A tryptophan sits on one strand of this binding site, among valines, a phenylalanine, a tyrosine and several glycines. The site belongs to a cupredoxin-like domain-containing protein from Thermoflavimicrobium, and the design facing it is a 92-residue minibinder.

The target sequence, which may be one domain of the protein: MKKWVISLVTMLSLFAFSTSTYADSHHLEMKPGVLELTTGIIAVNQGETLHLIVDYVKGPDFTWKIKGDTGFVVTGKNADANVYLGVPPGNYHLQFSCQSGKCTASGEMSK

The starting binder: DEALRNLKDEGLKEFFAKKFGVPVSSVSVTKIKDKEPQKLDLRNAKNAVYLYVYEFTKDTVKILAAVRVGEGEFNLYDVTIKKKNGKFTITV

The predicted pose of the binder on its target:
Amino acid sequence: MKKWVISLVTMLSLFAFSTSTYADSHHLEMKPGVLELTTGIIAVNQGETLHLIVDYVKGPDFTWKIKGDTGFVVTGKNADANVYLGVPPGNYHLQFSCQSGKCTASGEMSK
Amino acid sequence: DEALRNLKDEGLKEFFAKKFGVPVSSVSVTKIKDKEPQKLDLRNAKNAVYLYVYEFTKDTVKILAAVRVGEGEFNLYDVTIKKKNGKFTITV
Repeated sequence: MKKWVISLVTMLSLFAFSTSTYADSHHLEMKPGVLELTTGIIAVNQGETLHLIVDYVKGPDFTWKIKGDTGFVVTGKNADANVYLGVPPGNYHLQFSCQSGKCTASGEMSK
Repeated sequence: DEALRNLKDEGLKEFFAKKFGVPVSSVSVTKIKDKEPQKLDLRNAKNAVYLYVYEFTKDTVKILAAVRVGEGEFNLYDVTIKKKNGKFTITV
């Protein structure tokens, strides 16, 4: 019973982070045991920029991606970021990936 | 040591052009003033590599490198150049 409850809660947490929502800012927190996190959407209008902050603490194989619905993608690995990105107008989300499952990182994307 | 602060843009362009197999003319360099935000405009980017020098000290230069890997696709690298015993080492 406890194993099933723990596994279900872990799965629900992963799925909950996968749901799409519209906002001006999204936050991610990755702890060991998590393989992937995705924000909801930031709608970027013409002339607006994305502000990306990533605090990469540790763990091999950490990747962040900013993905737009137009196919625009920016990727970084195993590193901090504090950057303002001029991107084409579109709907954008931030994704964290950690294939090792041993990463600790946090981030925020805002317009 | 001001040697790192005086690293010529042409030397940076040549190194990264060779590293990524692209023409030197497709590499741009921007030196960001101290404490200014790192702003990277990729919406109409045509060059293969964009180098933004965001930190320079006596023995260290830090660069945010945006490398085009496809149409609308970029990889960002955080590059550190250190001077030790008269030699430059580069980490990514």

Every structure here is a model, and every effect on binding is a computed judgment of that model's interface, with nothing measured.

At the start, the binder holds on in two places. A loop spanning positions 37 to 43 runs along target residues V83 to P88, making backbone hydrogen bonds with Y84 and G86. A second stretch, from binder G72 into the fourth strand, pairs with the backbone of target V73 and T75. There, binder F74 rests against target F72, and binder L76 against the tryptophan, W64.

What does E73→F do on the binder's fourth strand? Predicted binding stays about the same. The glutamate only grazes target G71 and V73, whereas the phenylalanine settles against V73. Elsewhere, binder Q38 loses its contact with target V83. The exchange brings no net gain, and the starting design remains the running best.

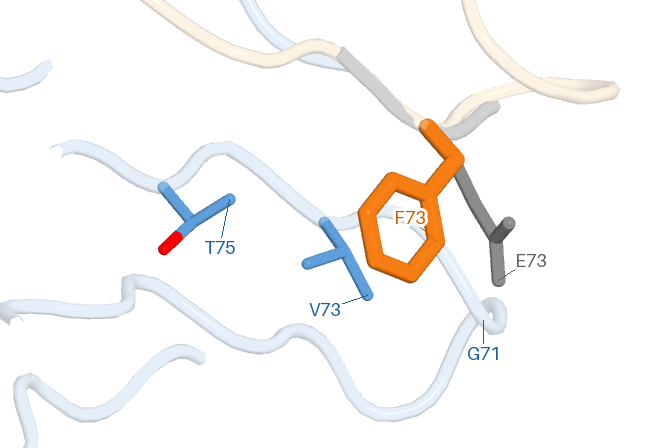
E73→F near target G71, V73 and T75, with the old side chain in gray, the new one in orange and target residues in blue. Only one of the repeated predictions is pictured each time, with dashes for its possible hydrogen bonds; only those that persist from model to model count as bonds in the text.

How about D41→S, in the binder's loop? The mutant comes out level in the prediction and is set aside. Aspartate and serine both just brush target G86, and Q38 again slips off V83. The negative charge at 41 seems to matter little.

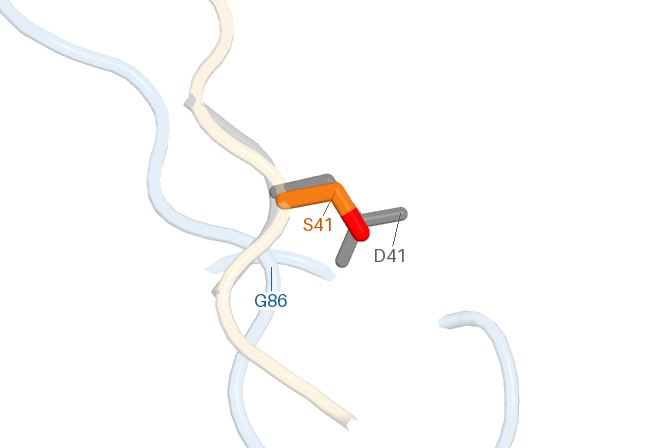
D41→S beside target G86.

What happens with Q38→V, earlier in that loop? The modelled interaction gets stronger, and this mutant becomes the running best. Valine keeps the backbone hydrogen bond with target Y84 but gives up the glutamine's packing against V83, so the contacts do not explain the gain. One possibility is that a compact, less flexible residue helps the loop hold the shape it needs to pair with the target strand.

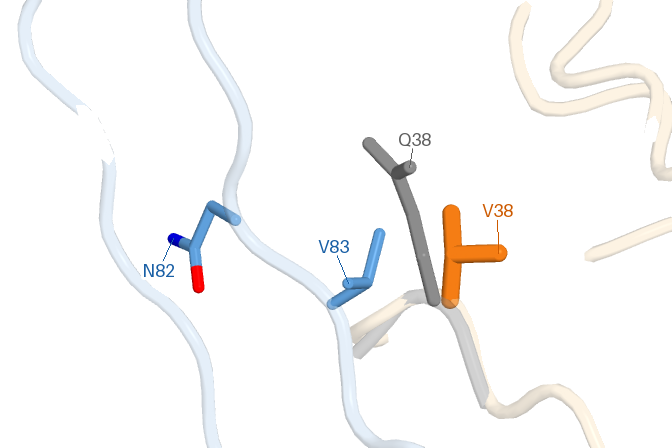
Q38→V next to target N82 and V83.

And if V38→Y/L76→K alters both binding stretches at once? Predicted binding is far weaker, and the model can no longer place the binder with confidence. In the running best, V38 bonds to the backbone of target Y84, while L76 lies against W64 and V74. A charged lysine is plausibly a poor match for that greasy patch, but the bulky tyrosine could also be responsible. Neither substitution is kept.

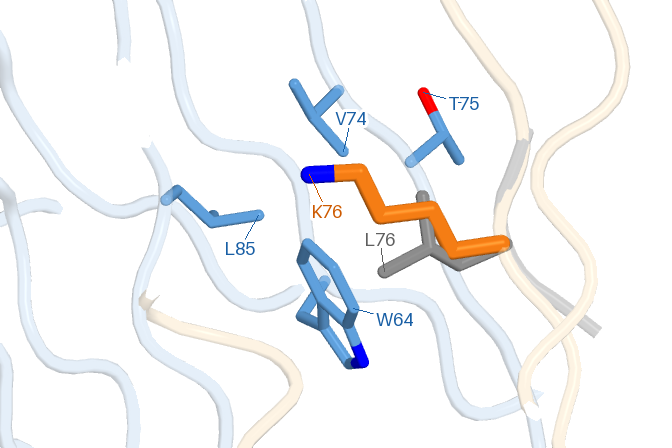
L76→K laid onto the earlier design's pose, with target W64, V74, T75 and L85.

How does the loop respond to P37→I/V38→T? The pair comes out behind in the prediction and is dropped. The proline sits against the ring of target Y84, a common partnership, whereas isoleucine finds no lasting contact. Threonine preserves the backbone bond at 38, but binder L76 loses touch with target V74. The missing proline contact is a reasonable suspect, although the added polarity at 38 could matter too.

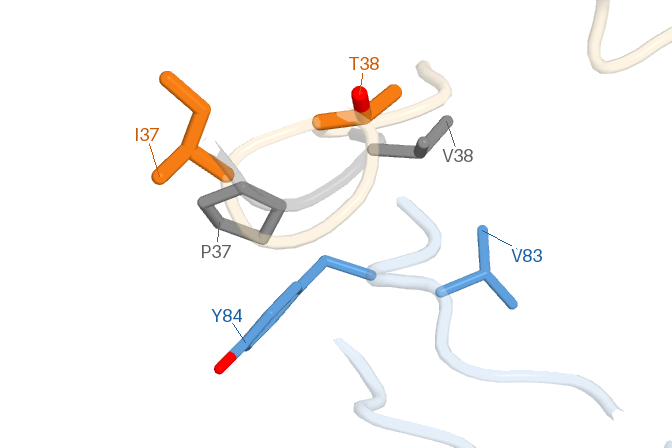
P37→I/V38→T alongside target V83 and Y84.

What about L76→A on its own? The modelled interaction gets weaker, so leucine stays. Alanine still touches target W64 and bonds to the backbone of T75, but it no longer reaches V74. New contacts from binder V38 to target N82 and V83, and from binder F74 to target V74, do not make up the difference. This spot appears to want more hydrophobic bulk than a methyl group offers.

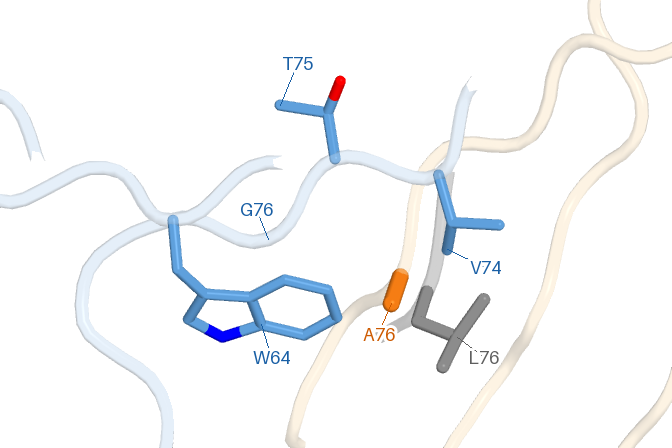
L76→A among target W64, V74, T75 and G76.

What comes of G72→I, just before the fourth strand? Predicted binding is essentially unchanged, and the glycine is retained. Isoleucine keeps the backbone bond with target V73 and adds packing against G71 and F72. There is evidently room for a side chain here, but filling it earns nothing.

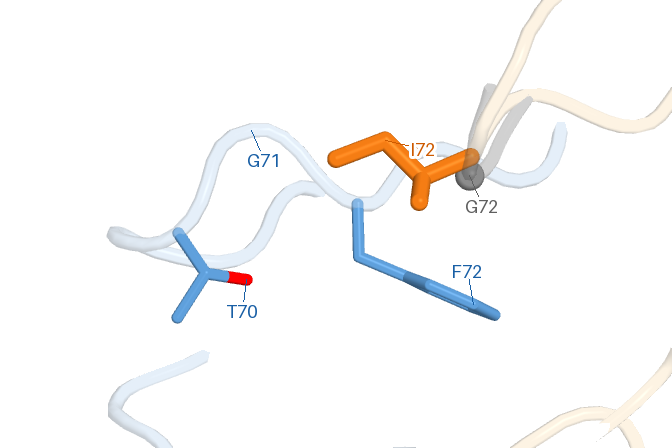
G72→I near target T70, G71 and F72, with the old binder laid onto the new pose.

Two residues along, what is the effect of F74→L? Predicted binding is weaker, and the mutant is discarded. The backbone bonds with target V73 and T75 survive, but leucine loses the phenylalanine's contact with target F72. Being hydrophobic is apparently not enough at this position, where the ring's reach or flat face probably counts.

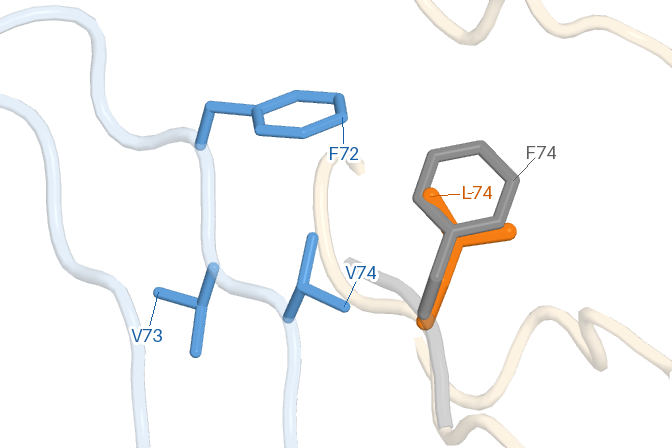
F74→L facing target F72, V73 and V74.

What does R43→A change at the far end of the loop? The prediction hardly moves, and arginine stays. Alanine maintains the backbone bond with target G86 and still meets V87 and P88, though it stops packing against G86. Meanwhile, binder V38 gains a contact with target V83, and binder L42 loses one with target F72. The arginine's length and charge look dispensable.

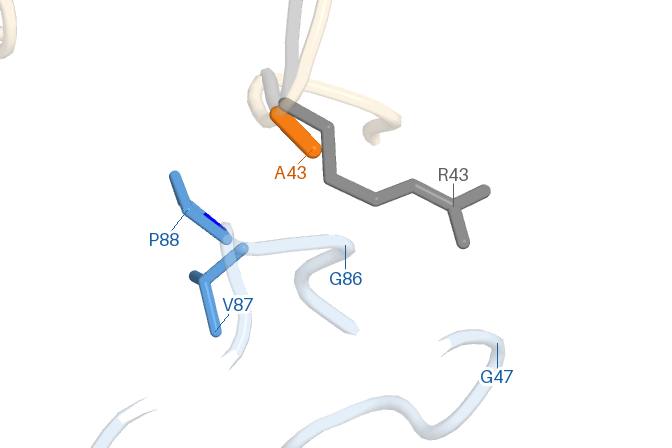
R43→A with target G47, G86, V87 and P88.

How does L40→P/N75→E fare? It comes out ahead in the prediction and takes over as the running best. Proline keeps the contact with target L85 and the backbone bond with G86. It loses the packing against V83 and the bond with Y84, as expected of a residue with no amide hydrogen to donate. On the fourth strand, glutamate skims target T75 just as asparagine did, and binder F74 picks up target V74. A stiffer loop might repay the lost bond, but this mutant alone cannot assign the credit.

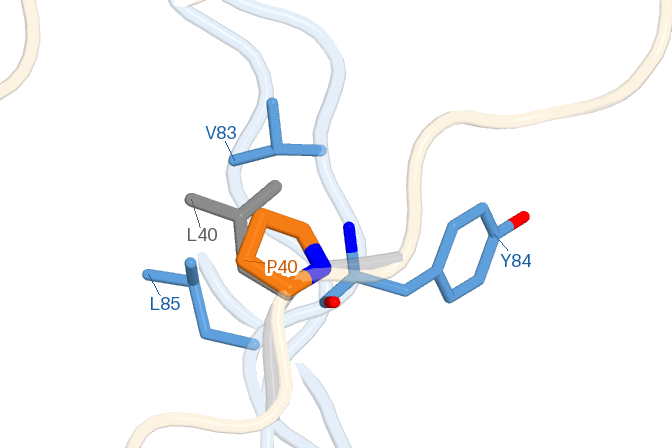
L40→P against target V83, Y84 and L85.

What follows from swapping isomers with L42→I? The modelled interaction gets much weaker, so leucine is kept. Both residues make a backbone bond with target G86, and isoleucine even adds a contact with target F72, which leaves the drop unexplained by the contacts. Isoleucine branches closer to the backbone, and that shape may strain this part of the loop.

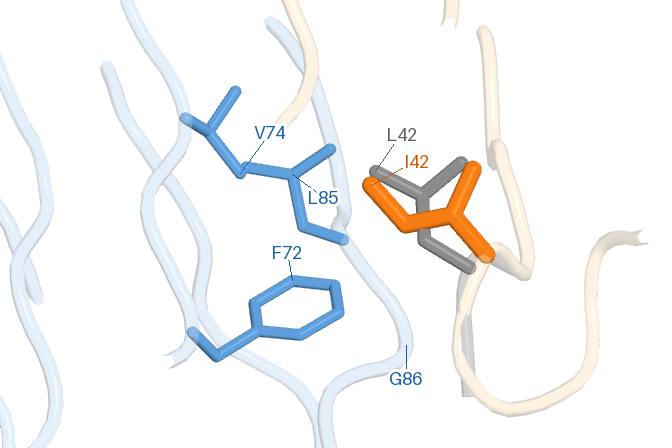
L42→I among target F72, V74, L85 and G86.

Where does P40→V/E75→Y land? It ties with the running best in the prediction and is not adopted. Valine restores the backbone bond with target Y84 and the contact with V83, which binder V38 now touches as well. Tyrosine leans on target T75. Despite the richer interface, nothing is gained, though the tie suggests that valine can stand in for proline, at least in this pairing.

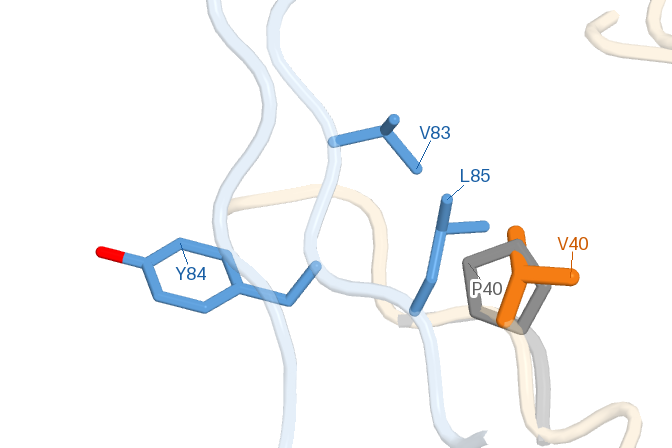
P40→V by target V83, Y84 and L85, with the old binder laid onto the new pose.

What if E75→N returns that position to its original residue? Predicted binding holds steady, and E75 remains in the running best. Either side chain makes only glancing contact with target T75. Because this mutant keeps P40 without the glutamate, it points to L40→P as the source of the earlier pair's gain.

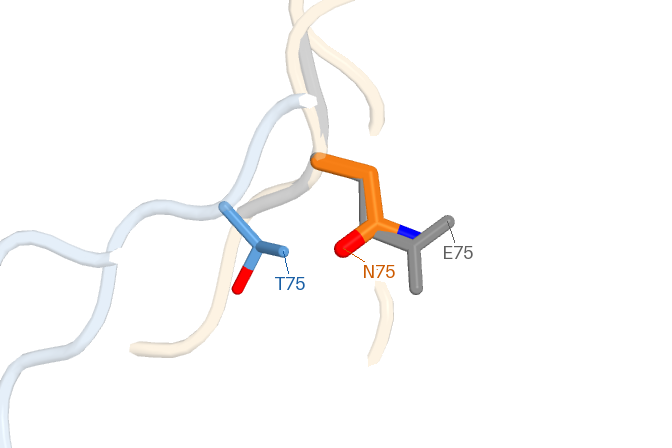
E75→N beside target T75.

How does V38→P affect the loop? The modelled interaction is about as strong as before, so valine stays. Proline retains the backbone bond with target Y84, while binder P37 gains a contact with target N82 and binder P40 with V83. The result fits the idea that position 38 suits a compact residue with limited freedom of movement.

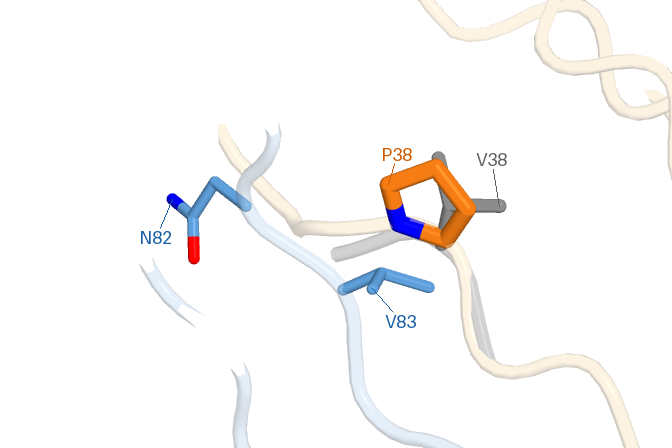
V38→P next to target N82 and V83.

What does E71→D do in the loop leading to the fourth strand? It makes no real difference to predicted binding and is not carried forward. Neither acid has a stable contact with the target, so shortening the side chain has little to disturb.

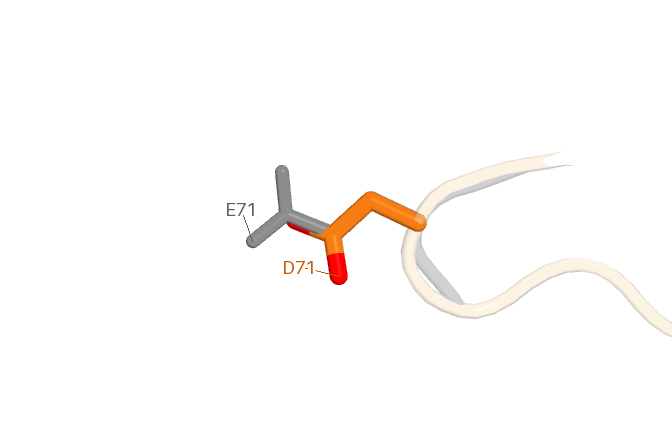
E71→D, with no target residue close enough to be drawn.

And L64→V/L76→I, on the binder's third and fourth strands? The mutant draws even in the prediction, leaving the running best in place. Binder V64 sits against target V83, which the leucine only grazed, and I76 keeps the contacts with W64 and V74 and the backbone bond with T75. Binder V38 also gains target V83, and binder L42 gains target V74. In this pairing, isoleucine seems to supply the bulk that alanine lacked at 76.

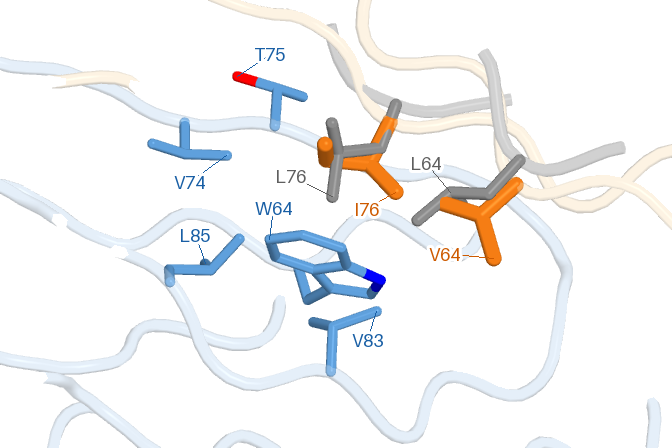
L64→V/L76→I with target W64, V74, T75, V83 and L85.

The best design overall carries Q38→V/L40→P/N75→E. Its interface is modelled with confidence, and its predicted binding is far stronger than that of the starting design.

The final sequence: DEALRNLKDEGLKEFFAKKFGVPVSSVSVTKIKDKEPVKPDLRNAKNAVYLYVYEFTKDTVKILAAVRVGEGEFELYDVTIKKKNGKFTITV

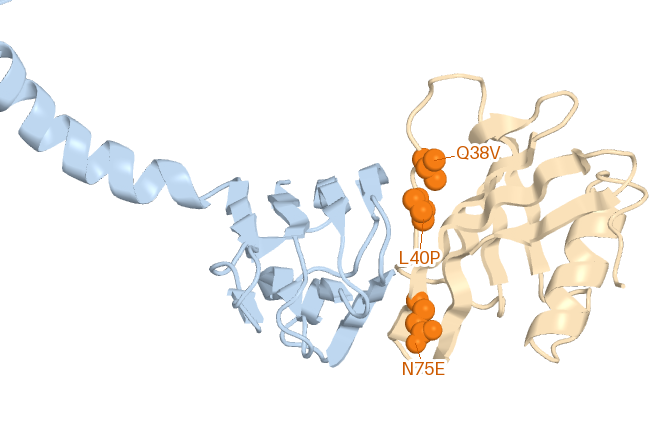
The whole final complex, with the target in pale blue, the binder in pale orange and the side chains that differ from the start as orange spheres.

For this target, the predictions favor backbone pairing along two stretches, backed by a few well-fitted hydrophobic side chains. Binder positions 38, 40, 42 and 43 bond to target Y84 or G86, while 72, 74 and 76 bond to V73 or T75. The loop does best with compact residues, valine or proline at 38 and proline or perhaps valine at 40, along with leucine at 42 and probably proline at 37 against target Y84. The strand favors phenylalanine at 74 to meet target F72, and leucine or possibly isoleucine at 76 to cover W64 and V74.

The predictions argue against isoleucine at 42, leucine at 74 and alanine at 76, and against the pairs V38→Y/L76→K and P37→I/V38→T. Binder positions 41, 43, 71, 72, 73 and 75 tolerate the substitutions tried, but adding contacts at 72, 73 or 75 brings no predicted benefit.